# Antibody replacements on the sheet of ribosomal protein bS6

The surface covered by this antibody Fv was a face of β-strands, with adjoining loops and an acidic C-terminal tail, on small ribosomal subunit protein bS6 from Chloroflexota. Hydrophobic and charged side chains lay side by side across it. All structures and binding outcomes here were predictions, with no affinity measurements behind them.

Target sequence: MLIQPAPRIRPYELMVVLDPDLSPEQLDQTIERIKGVITSNGGQIQEVIPWGRRRFCYPIRKKMEGHYVLMRAEMPAPATASLERTLRITEEVLRHLLVRLDED

Starting Fv: VH: QVQLVQSGAEVKKPGASVKVSCKAFGYNFLKSYIHWVRQAPGQGLEWVGWIIPELDVTNYAQKFQGRVTMTRDTSISTAYMELSRLRSDDTAVYYCARSYMTDPEREIWGQGTMVTVSS VL: DIQMTQSPSSVSASVGDRVTIACRASESVSKNLNWYQQRPGKAPQLLIYAASSLRSGVPSRFSGSGSGTDFTLTINSLQPEDFATYYCQQYRSPPFTFGGGTKLEIK

A model of the two together, with the target as the first chain:
């Protein structure tokens, strides 16, 4: 078995739009769960910026608004697959956008 | 190279609408935020709103709510801002800008589009 | 909405001077504050982000400081190309409001 080099750590920005009907406690728990997926996969959270509730132009899963949370993180590229999968199956997450910041 | 190219100057009468375009080159248009900022002659900068092209999700400054619509056509990497029920105090240069909120260093601006509203 | 108050609205200075421009937010924006330079007829250009981080290519005579509600932009040893209008902008939460601007004029 060959020893594999450590994956490169890359900068990412994550926007998540969360269910507006979450209690404050549920909102915090969801945010911490997302952060935990990043950290448990070798990533590090640099910044979390809650933008609060914002209305949609069209309903998203029958909701007219959502909680917007922005995160800056550094993580190995393989961790993004785990993060994307978790976000897709998390009922509290209405939408997400993950951007690799060094891709220009 | 990475750039945003906006549509040309417009002259409109009060009560009309204007739609300004912003075409992106050289980067992944879907994985970005497009902001719209305006500047009336001799005045400061005013944030109008933003759109996330991949998600078609928007947010507008309260002042423009109900009069502004931001859209995009992903097939041609172009964002649009439409402002309706124009008034003379809507006369301004309208800029689009790509940004990332946790990495502002990568921000780029379009060249601006002058919109003049006069009788 | 977070209001951004900038002072002074204009300043006259000579090449070689030190100039300080202030920006105050109506509520904390942490370090989420940009400074822009705008020359006549041009789009604004980002100088400083995160209150104190210089954008790549910006001369070291520019510096920013502050956190929370009170911020300053300092230009050491003013050069002819520095005569422009300067804006602060918070990016803590939408709407991403700008200060009213400070026009820096040659004396």
């Amino acid at each position: 078995m060959l020893i594999q080099p450590a994956p490169r750590i890359r900068p990412y920005e994550l926007m998540v739009v969360l269910d507006p009907d979450l209690s404050p406690e549920q909102l915090d728990q969801t945010i911490e769960r997302i952060k935990g997926v990043i950290t448990s996969n070798g990533g590090q959270i640099q910044e979390v910026i809650p933008w609060g509730r914002r209305r949609f132009c069209y309903p998203i899963r029958k909701k007219m608004e959502g909680h917007y949370v922005l995160m800056r993180a550094e993580m190995p590229a393989p961790a993004t697959a785990s993060l994307e999968r978790t976000l897709r199956i998390t009922e509290e997450v209405l939408r997400h956008l993950l951007v690799r910041l060094d891709e220009d | 190279q990475v750039q945003l190219v906006q549509s040309g100057a417009e002259v409109k009468k009060p009560g009309a609408s204007v739609k300004v375009s912003c075409k992106a080159f050289g980067y992944n248009f879907l994985k970005s935020y497009i902001h719209w900022v305006r500047q009336a002659p001799g005045q400061g900068l005013e944030w109008v709103g933003w759109i996330i092209p991949e998600l078609d999700v928007t947010n507008y400054a309260q002042k423009f709510q109900g009069r502004v619509t931001m859209t995009r056509d992903t097939s041609i990497s172009t964002a649009y801002m439409e402002l309706s029920r124009l008034r003379s105090d809507d006369t301004a240069v309208y800029y689009c800008a790509r940004s990332y909120m946790t990495d502002p260093e990568r921000e780029i601006w379009g060249q601006g589009t002058m919109v003049t509203v006069s009788s | 909405d977070i209001q951004m108050t900038q002072s002074p609205s204009s300043v006259s200075a000579s090449v070689g001077d030190r100039v300080t421009i202030a920006c105050r937010a109506s509520e904390s924006v942490s370090k989420n504050l940009n400074w822009y330079q705008q020359r006549p007829g041009k789009a604004p250009q980002l100088l400083i982000y995160a209150a104190s981080s210089l954008r790549s290519g910006v001369p070291s005579r520019f510096s920013g400081s502050g956190s929370g509600t009170d911020f300053t932009l300092t230009i050491n040893s003013l050069q002819p190309e520095d005569f422009a209008t300067y804006y602060c902008q918070q990016y803590r939460s939408p709407p991403f409001t700008f200060g009213g601007g400070t026009k820096l004029e040659i004396k």

Numbering ran sequentially along each chain. Binder residues are marked VH or VL, and all others belong to the target. Initially, CDR-H3 lay over target E13, L70 and the tail, CDR-H2 reached C57 and R95, and CDR-L3 met W51 and R54. Each mutant was compared with the parent sequence, meaning the best design up to that point.

## VH T102->N

VH T102->N weakened the modelled interaction. In CDR-H3, threonine had rested against target E13, L70 and R72. Asparagine kept the hydrogen bonds to E13, but lost the packing against E13 and L70 and the backbone hydrogen bond to R72. Threonine's methyl-bearing branch probably suited this partly nonpolar spot better than an amide.

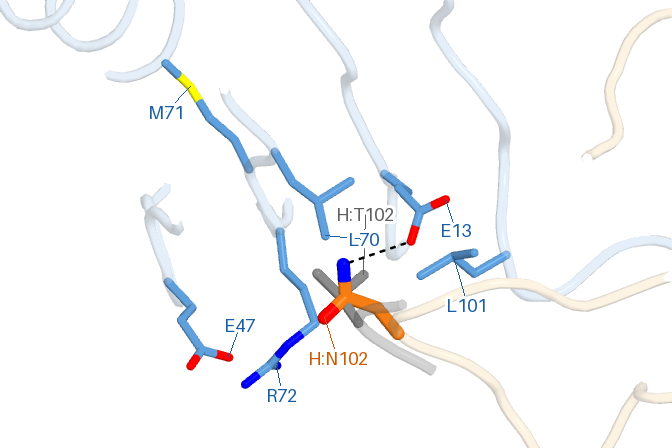
VH T102->N, with the old side chain gray, the new one orange, and target residues including E13, L70 and R72 blue. In every panel, a dashed line is a polar contact in that particular model; the text goes by what most predictions agree on, which may be fewer bonds.

## VH T102->Q + VH R106->T

With VH T102->Q + VH R106->T, the modelled interaction became much weaker. Glutamine preserved the packing but gave up the side-chain hydrogen bond to target E13 and the backbone bond to R72. Further along CDR-H3, removing arginine cost the contacts with L101 and a salt bridge to D104. Either replacement could have contributed.

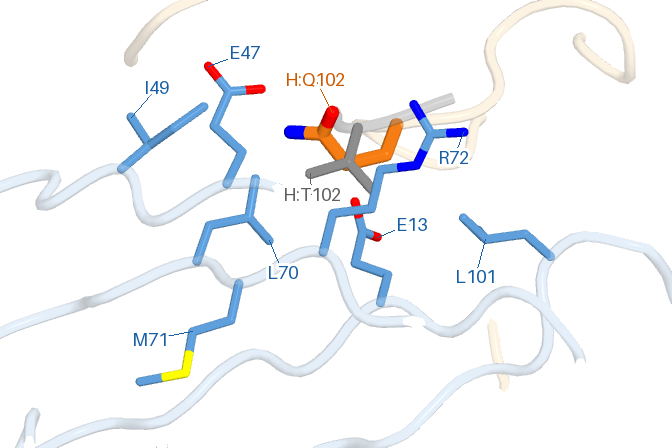
VH T102->Q beside target E13, L70 and R72.

## VH R98->Y

VH R98->Y alone made the modelled interaction far weaker. Arginine at the base of CDR-H3 had paired with target D104, whereas neutral tyrosine found no lasting partner. VH M101 also lost its backbone hydrogen bond to E13, suggesting a disturbance of the loop beyond the missing charge.

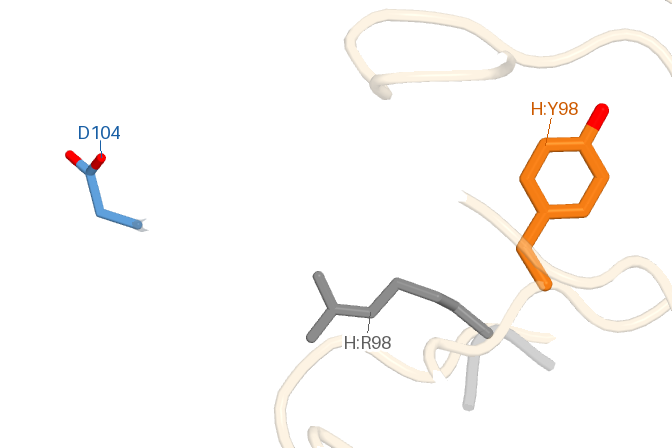
VH R98->Y near target D104.

## VH R98->N + VH T102->H

A much weaker modelled interaction followed VH R98->N + VH T102->H. Asparagine could not maintain the salt bridge to target D104, and histidine retained the E13 bonds but lost the backbone bond to R72. CDR-H3 also shed packing against L101 and D104, consistent with a poorer fit to the tail.

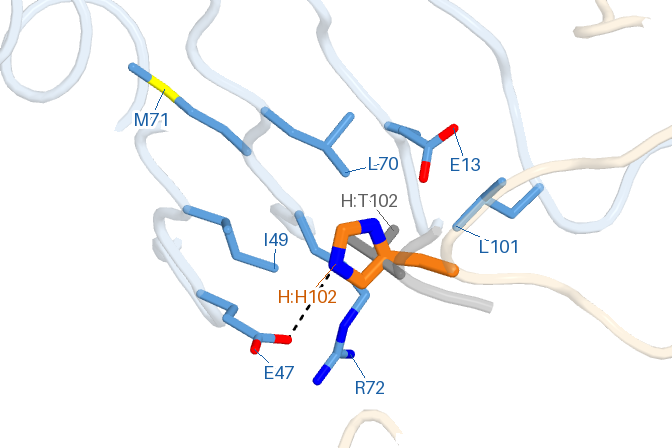
VH T102->H among target E13, L70 and R72.

## VH K31->I + VH D103->Q

The modelled interaction weakened sharply with VH K31->I + VH D103->Q. Isoleucine in CDR-H1 kept the contact with target V99 and added L97, while glutamine in CDR-H3 lay against L101 as aspartate had. Although VH R106 lost its packing against D104, the contacts did not explain so large a decline.

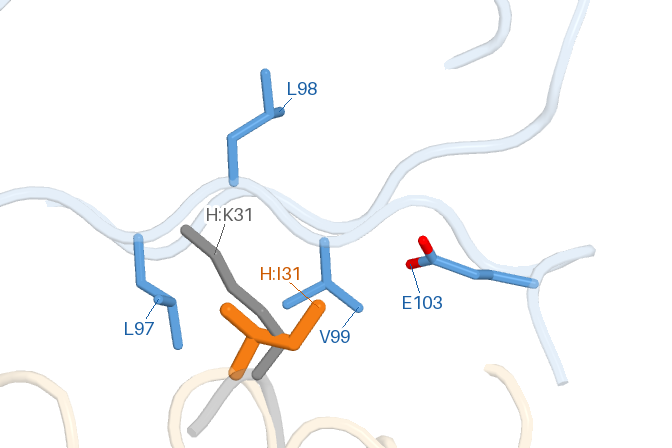
VH K31->I beside target L97 and V99.

## VH R106->H

VH R106->H left the modelled interaction about the same, and the parent sequence was retained. Arginine had bonded to the backbone of target L101 and formed a salt bridge with D104; histidine only grazed them. Those bonds were apparently dispensable here, perhaps because water competes well for charged groups near a chain end.

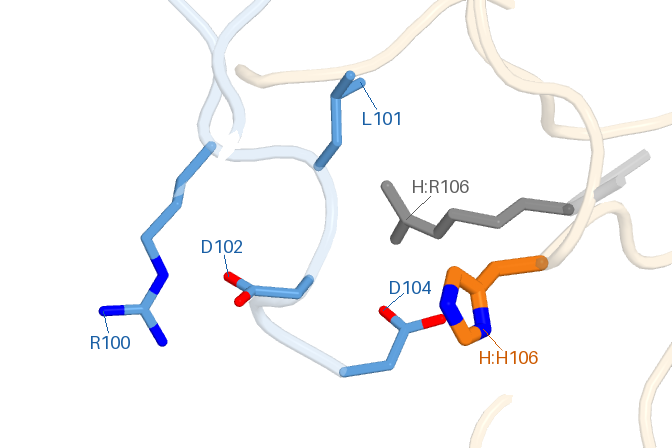
VH R106->H near target L101 and D104.

## VH Y27->F + VH Y33->T

The modelled interaction hardly changed with VH Y27->F + VH Y33->T, and this CDR-H1 pair was not kept. Phenylalanine, like its predecessor, merely brushed target D104. Threonine gave up tyrosine's hydrogen bond to E13 and its packing against E13 and M15. The contacts did not reveal why those losses were tolerated.

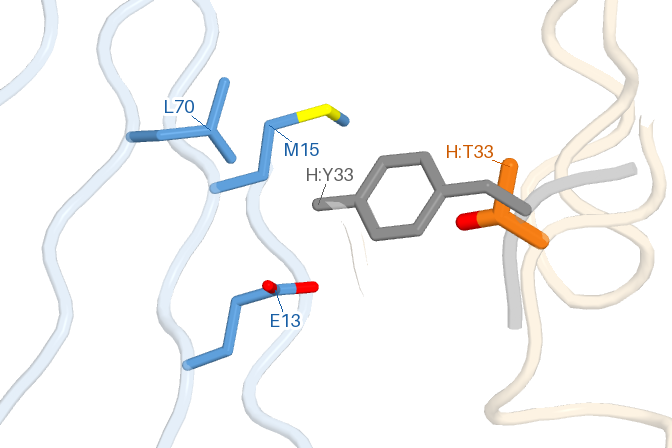
VH Y33->T with target E13, M15 and L70.

## VH D103->M

VH D103->M gave a modelled interaction of similar strength and was not carried forward. Methionine kept the contact with target L101 and extended to P11, but VH R106 stopped packing against L101 and VH T58 against C57. The gain and losses may have cancelled.

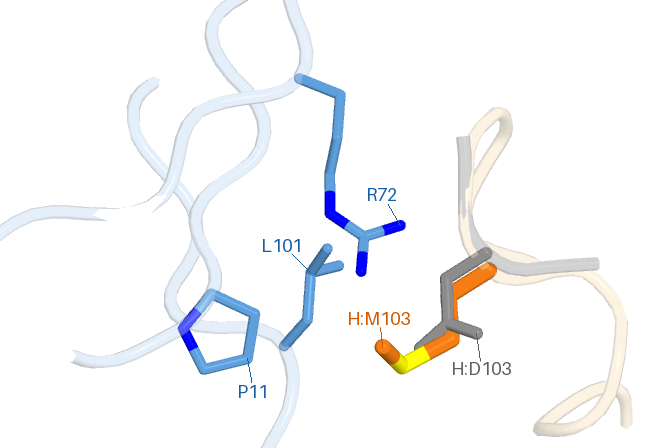
VH D103->M near target P11, R72 and L101.

## VH R98->E + VH R106->A

Together, VH R98->E + VH R106->A greatly weakened the modelled interaction. Both arginines had formed salt bridges with target D104, and neither new residue held a steady contact. Removing positive charge while adding a carboxylate probably made CDR-H3 a poor match for the acidic tail.

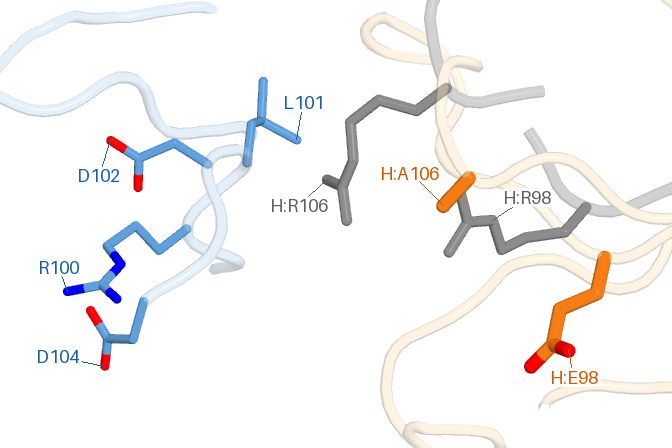
VH R98->E + VH R106->A beside target L101, D102 and D104.

## VH Y27->R + VH T102->N

For VH Y27->R + VH T102->N, the modelled interaction was far weaker. The new CDR-H1 arginine settled against target D104, while VH R98 lost its salt bridge there, possibly through competition. Asparagine again lost contact with L70. It had been unfavorable alone, and the arginine seemed to compound the damage.

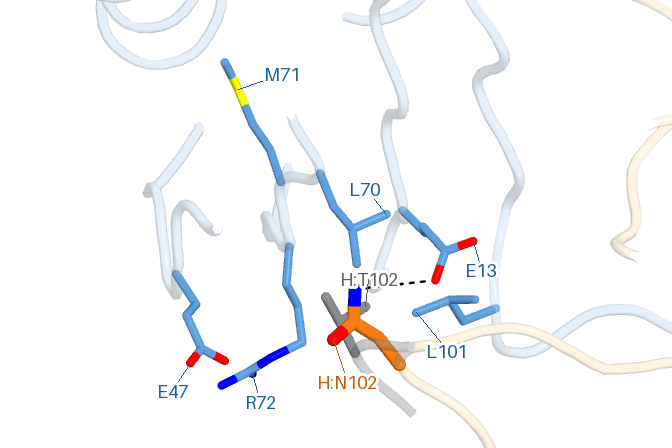
VH T102->N with target E13, L70 and R72.

## VH Y33->K + VL F96->M

VH Y33->K + VL F96->M produced a much weaker modelled interaction. Lysine formed a salt bridge with target E13 but lost the ring's packing against E13 and M15. In CDR-L3, methionine still touched W51. The cost of stripping water from lysine, or the loss of an aromatic partner for W51, might have been responsible.

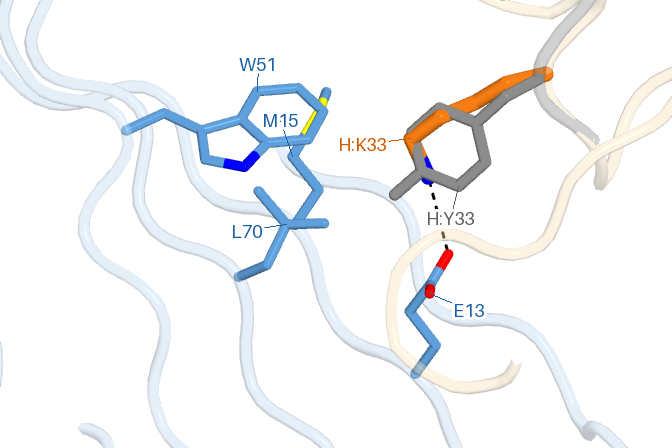
VH Y33->K near target E13, M15 and W51.

## VH R106->W + VL R92->S

The modelled interaction became far weaker with VH R106->W + VL R92->S. In the parent sequence, VH R106 had engaged the target's tail, while VL R92 had lain against I49 and made a backbone hydrogen bond to W51. The mutant could not be placed reliably on the target, so its contacts remained unknown.

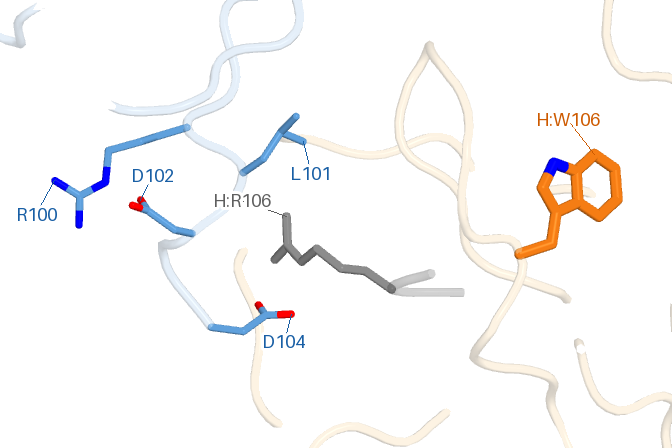
VH R106->W laid onto the parent sequence's pose, near target L101 and D104.

## VH I34->M + VL N32->L

VH I34->M + VL N32->L strengthened the modelled interaction, and this mutant became the parent sequence. In CDR-L1, asparagine had only skimmed target E47 and I49; leucine packed against I49, a natural hydrophobic pairing. Nearby, VL R92 gained a hydrogen bond to the P50 backbone and VL S93 met W51. VH position 34 made no steady target contact before or after, although an indirect contribution remained possible.

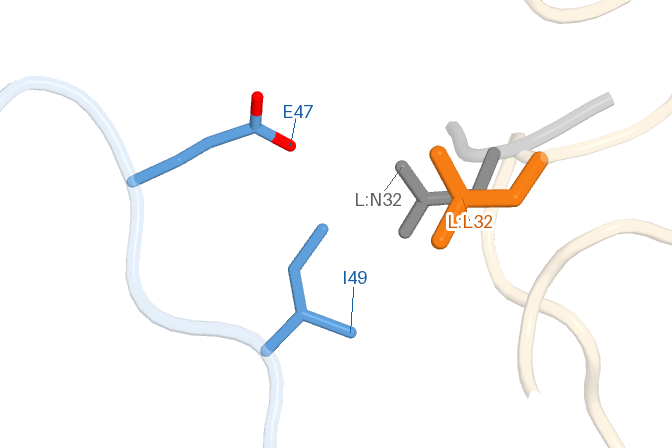
VL N32->L beside target E47 and I49.

## VH N59->E + VH Y100->R

The modelled interaction grew stronger with VH N59->E + VH Y100->R, and both entered the parent sequence. In CDR-H2, glutamate exchanged a hydrogen bond to the target R55 backbone for a salt bridge with R54. In CDR-H3, arginine preserved the packing against V99 and L101 and added a hydrogen bond to the E103 backbone, although VH R98 lost its salt bridge to D104. Each new charge plausibly suited its surroundings, but their contributions were not separated.

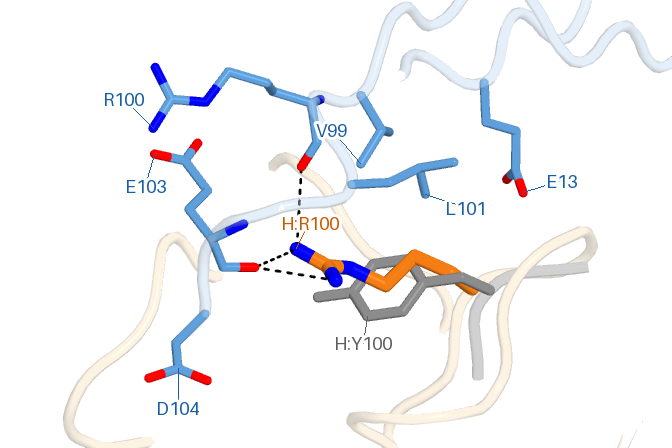
VH Y100->R with target V99, L101 and E103.

## VH V57->L

VH V57->L made the modelled interaction stronger and was carried forward. In the parent sequence, this CDR-H2 valine had made only glancing contact with target Y58, I60 and Y68. Leucine, one carbon longer, reached F56, and VH E59 gained packing against R54. The extra reach probably improved the hydrophobic fit.

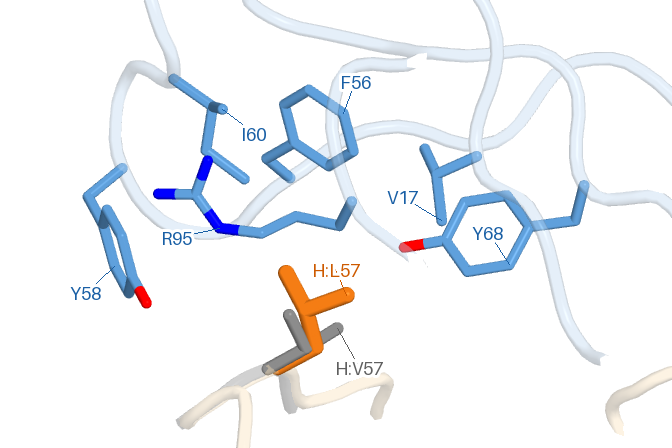
VH V57->L among target F56, Y58, I60 and Y68.

## VH L57->Y

A weaker modelled interaction resulted from VH L57->Y, so leucine stayed. Tyrosine contacted target Y68 as well as F56, but VH L55 lost its packing against H96 and VH E59 against R54. The bulkier ring may have made its own contacts at its neighbors' expense.

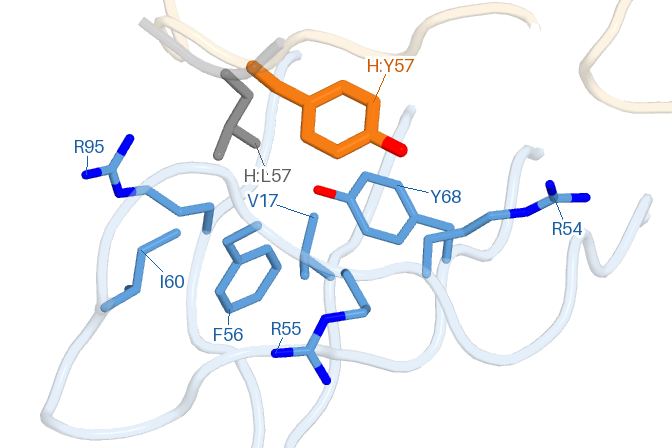
VH L57->Y near target R54, F56 and Y68.

## VH M101->G + VL P95->T

With VH M101->G + VL P95->T, the modelled interaction stayed roughly level, and the parent sequence stood. Glycine lost methionine's packing against target W51 and L70 and its backbone bond to E13. Threonine, like proline, scarcely reached R54. New contacts elsewhere, including VH I52 with L97 and VH D56 with Y58, may have compensated.

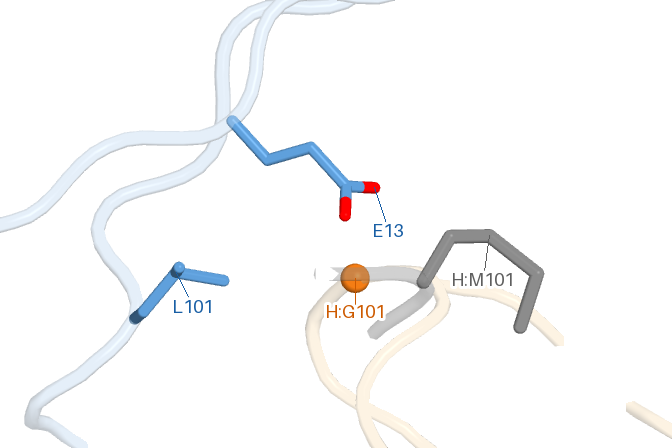
VH M101->G near target E13 and L101, with the old binder laid onto the new pose.

## VH N28->R + VL P94->E

VH N28->R + VL P94->E left the modelled interaction much weaker, and neither was kept. The CDR-H1 arginine gained a salt bridge to target E103 and a backbone hydrogen bond with D104. Glutamate paired with R54 but lost proline's packing against W51 and backbone bond to R54, while VH E59 lost its own R54 salt bridge. The glutamates may have competed, and removing proline may have loosened CDR-L3.

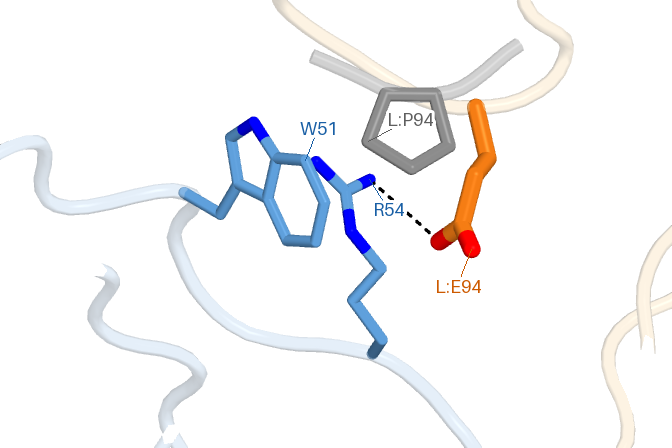
VL P94->E beside target W51 and R54.

## The resulting Fv

The best design carried VH I34->M + VH V57->L + VH N59->E + VH Y100->R + VL N32->L. Its modelled interaction was far stronger than that of the starting Fv, and its interface was predicted with confidence.

Final Fv: VH: QVQLVQSGAEVKKPGASVKVSCKAFGYNFLKSYMHWVRQAPGQGLEWVGWIIPELDLTEYAQKFQGRVTMTRDTSISTAYMELSRLRSDDTAVYYCARSRMTDPEREIWGQGTMVTVSS VL: DIQMTQSPSSVSASVGDRVTIACRASESVSKLLNWYQQRPGKAPQLLIYAASSLRSGVPSRFSGSGSGTDFTLTINSLQPEDFATYYCQQYRSPPFTFGGGTKLEIK

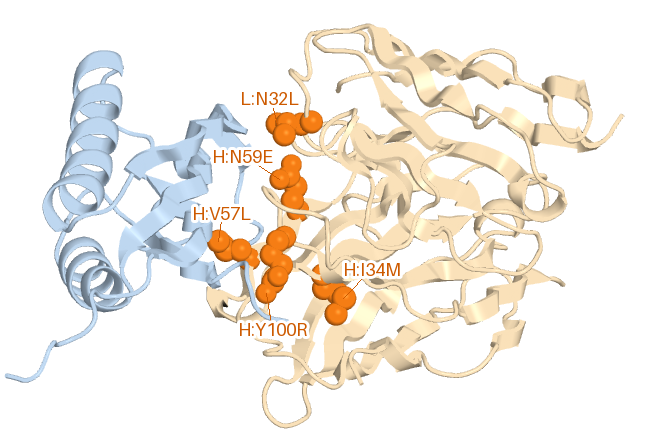
The whole final complex, with the target pale blue, the binder pale orange, and side chains differing from the start as orange spheres.

## What this target wanted from a binder

The predictions favored closely fitted, moderately sized side chains. The clearest cases were threonine at VH 102, hydrogen bonding to target E13 while touching L70, and leucine at VH 57 against F56, where both valine and tyrosine fared worse. Around target I49 and W51, the preferred design placed VL L32, VL R92, VL P94 and VL F96, though the evidence for these came only from paired replacements.

The predictions also favored complementary charge, with VH E59 facing target R54 and VH R100 along the acidic tail, again tested together. VH R98 appeared worth preserving, since every mutant lacking it had a much weaker modelled interaction, even though its salt bridge was absent from the final complex. VH Y33, VH M101 and VH R106 contacted the target but each tolerated a replacement.

The changes to avoid, by these predictions, were larger polar side chains at VH 102, tyrosine at VH 57, and loss of arginine at VH 98. Mutants that gained a salt bridge while surrendering a ring's packing against target M15 or W51 also fared poorly, so a new contact had to be weighed against whatever it displaced.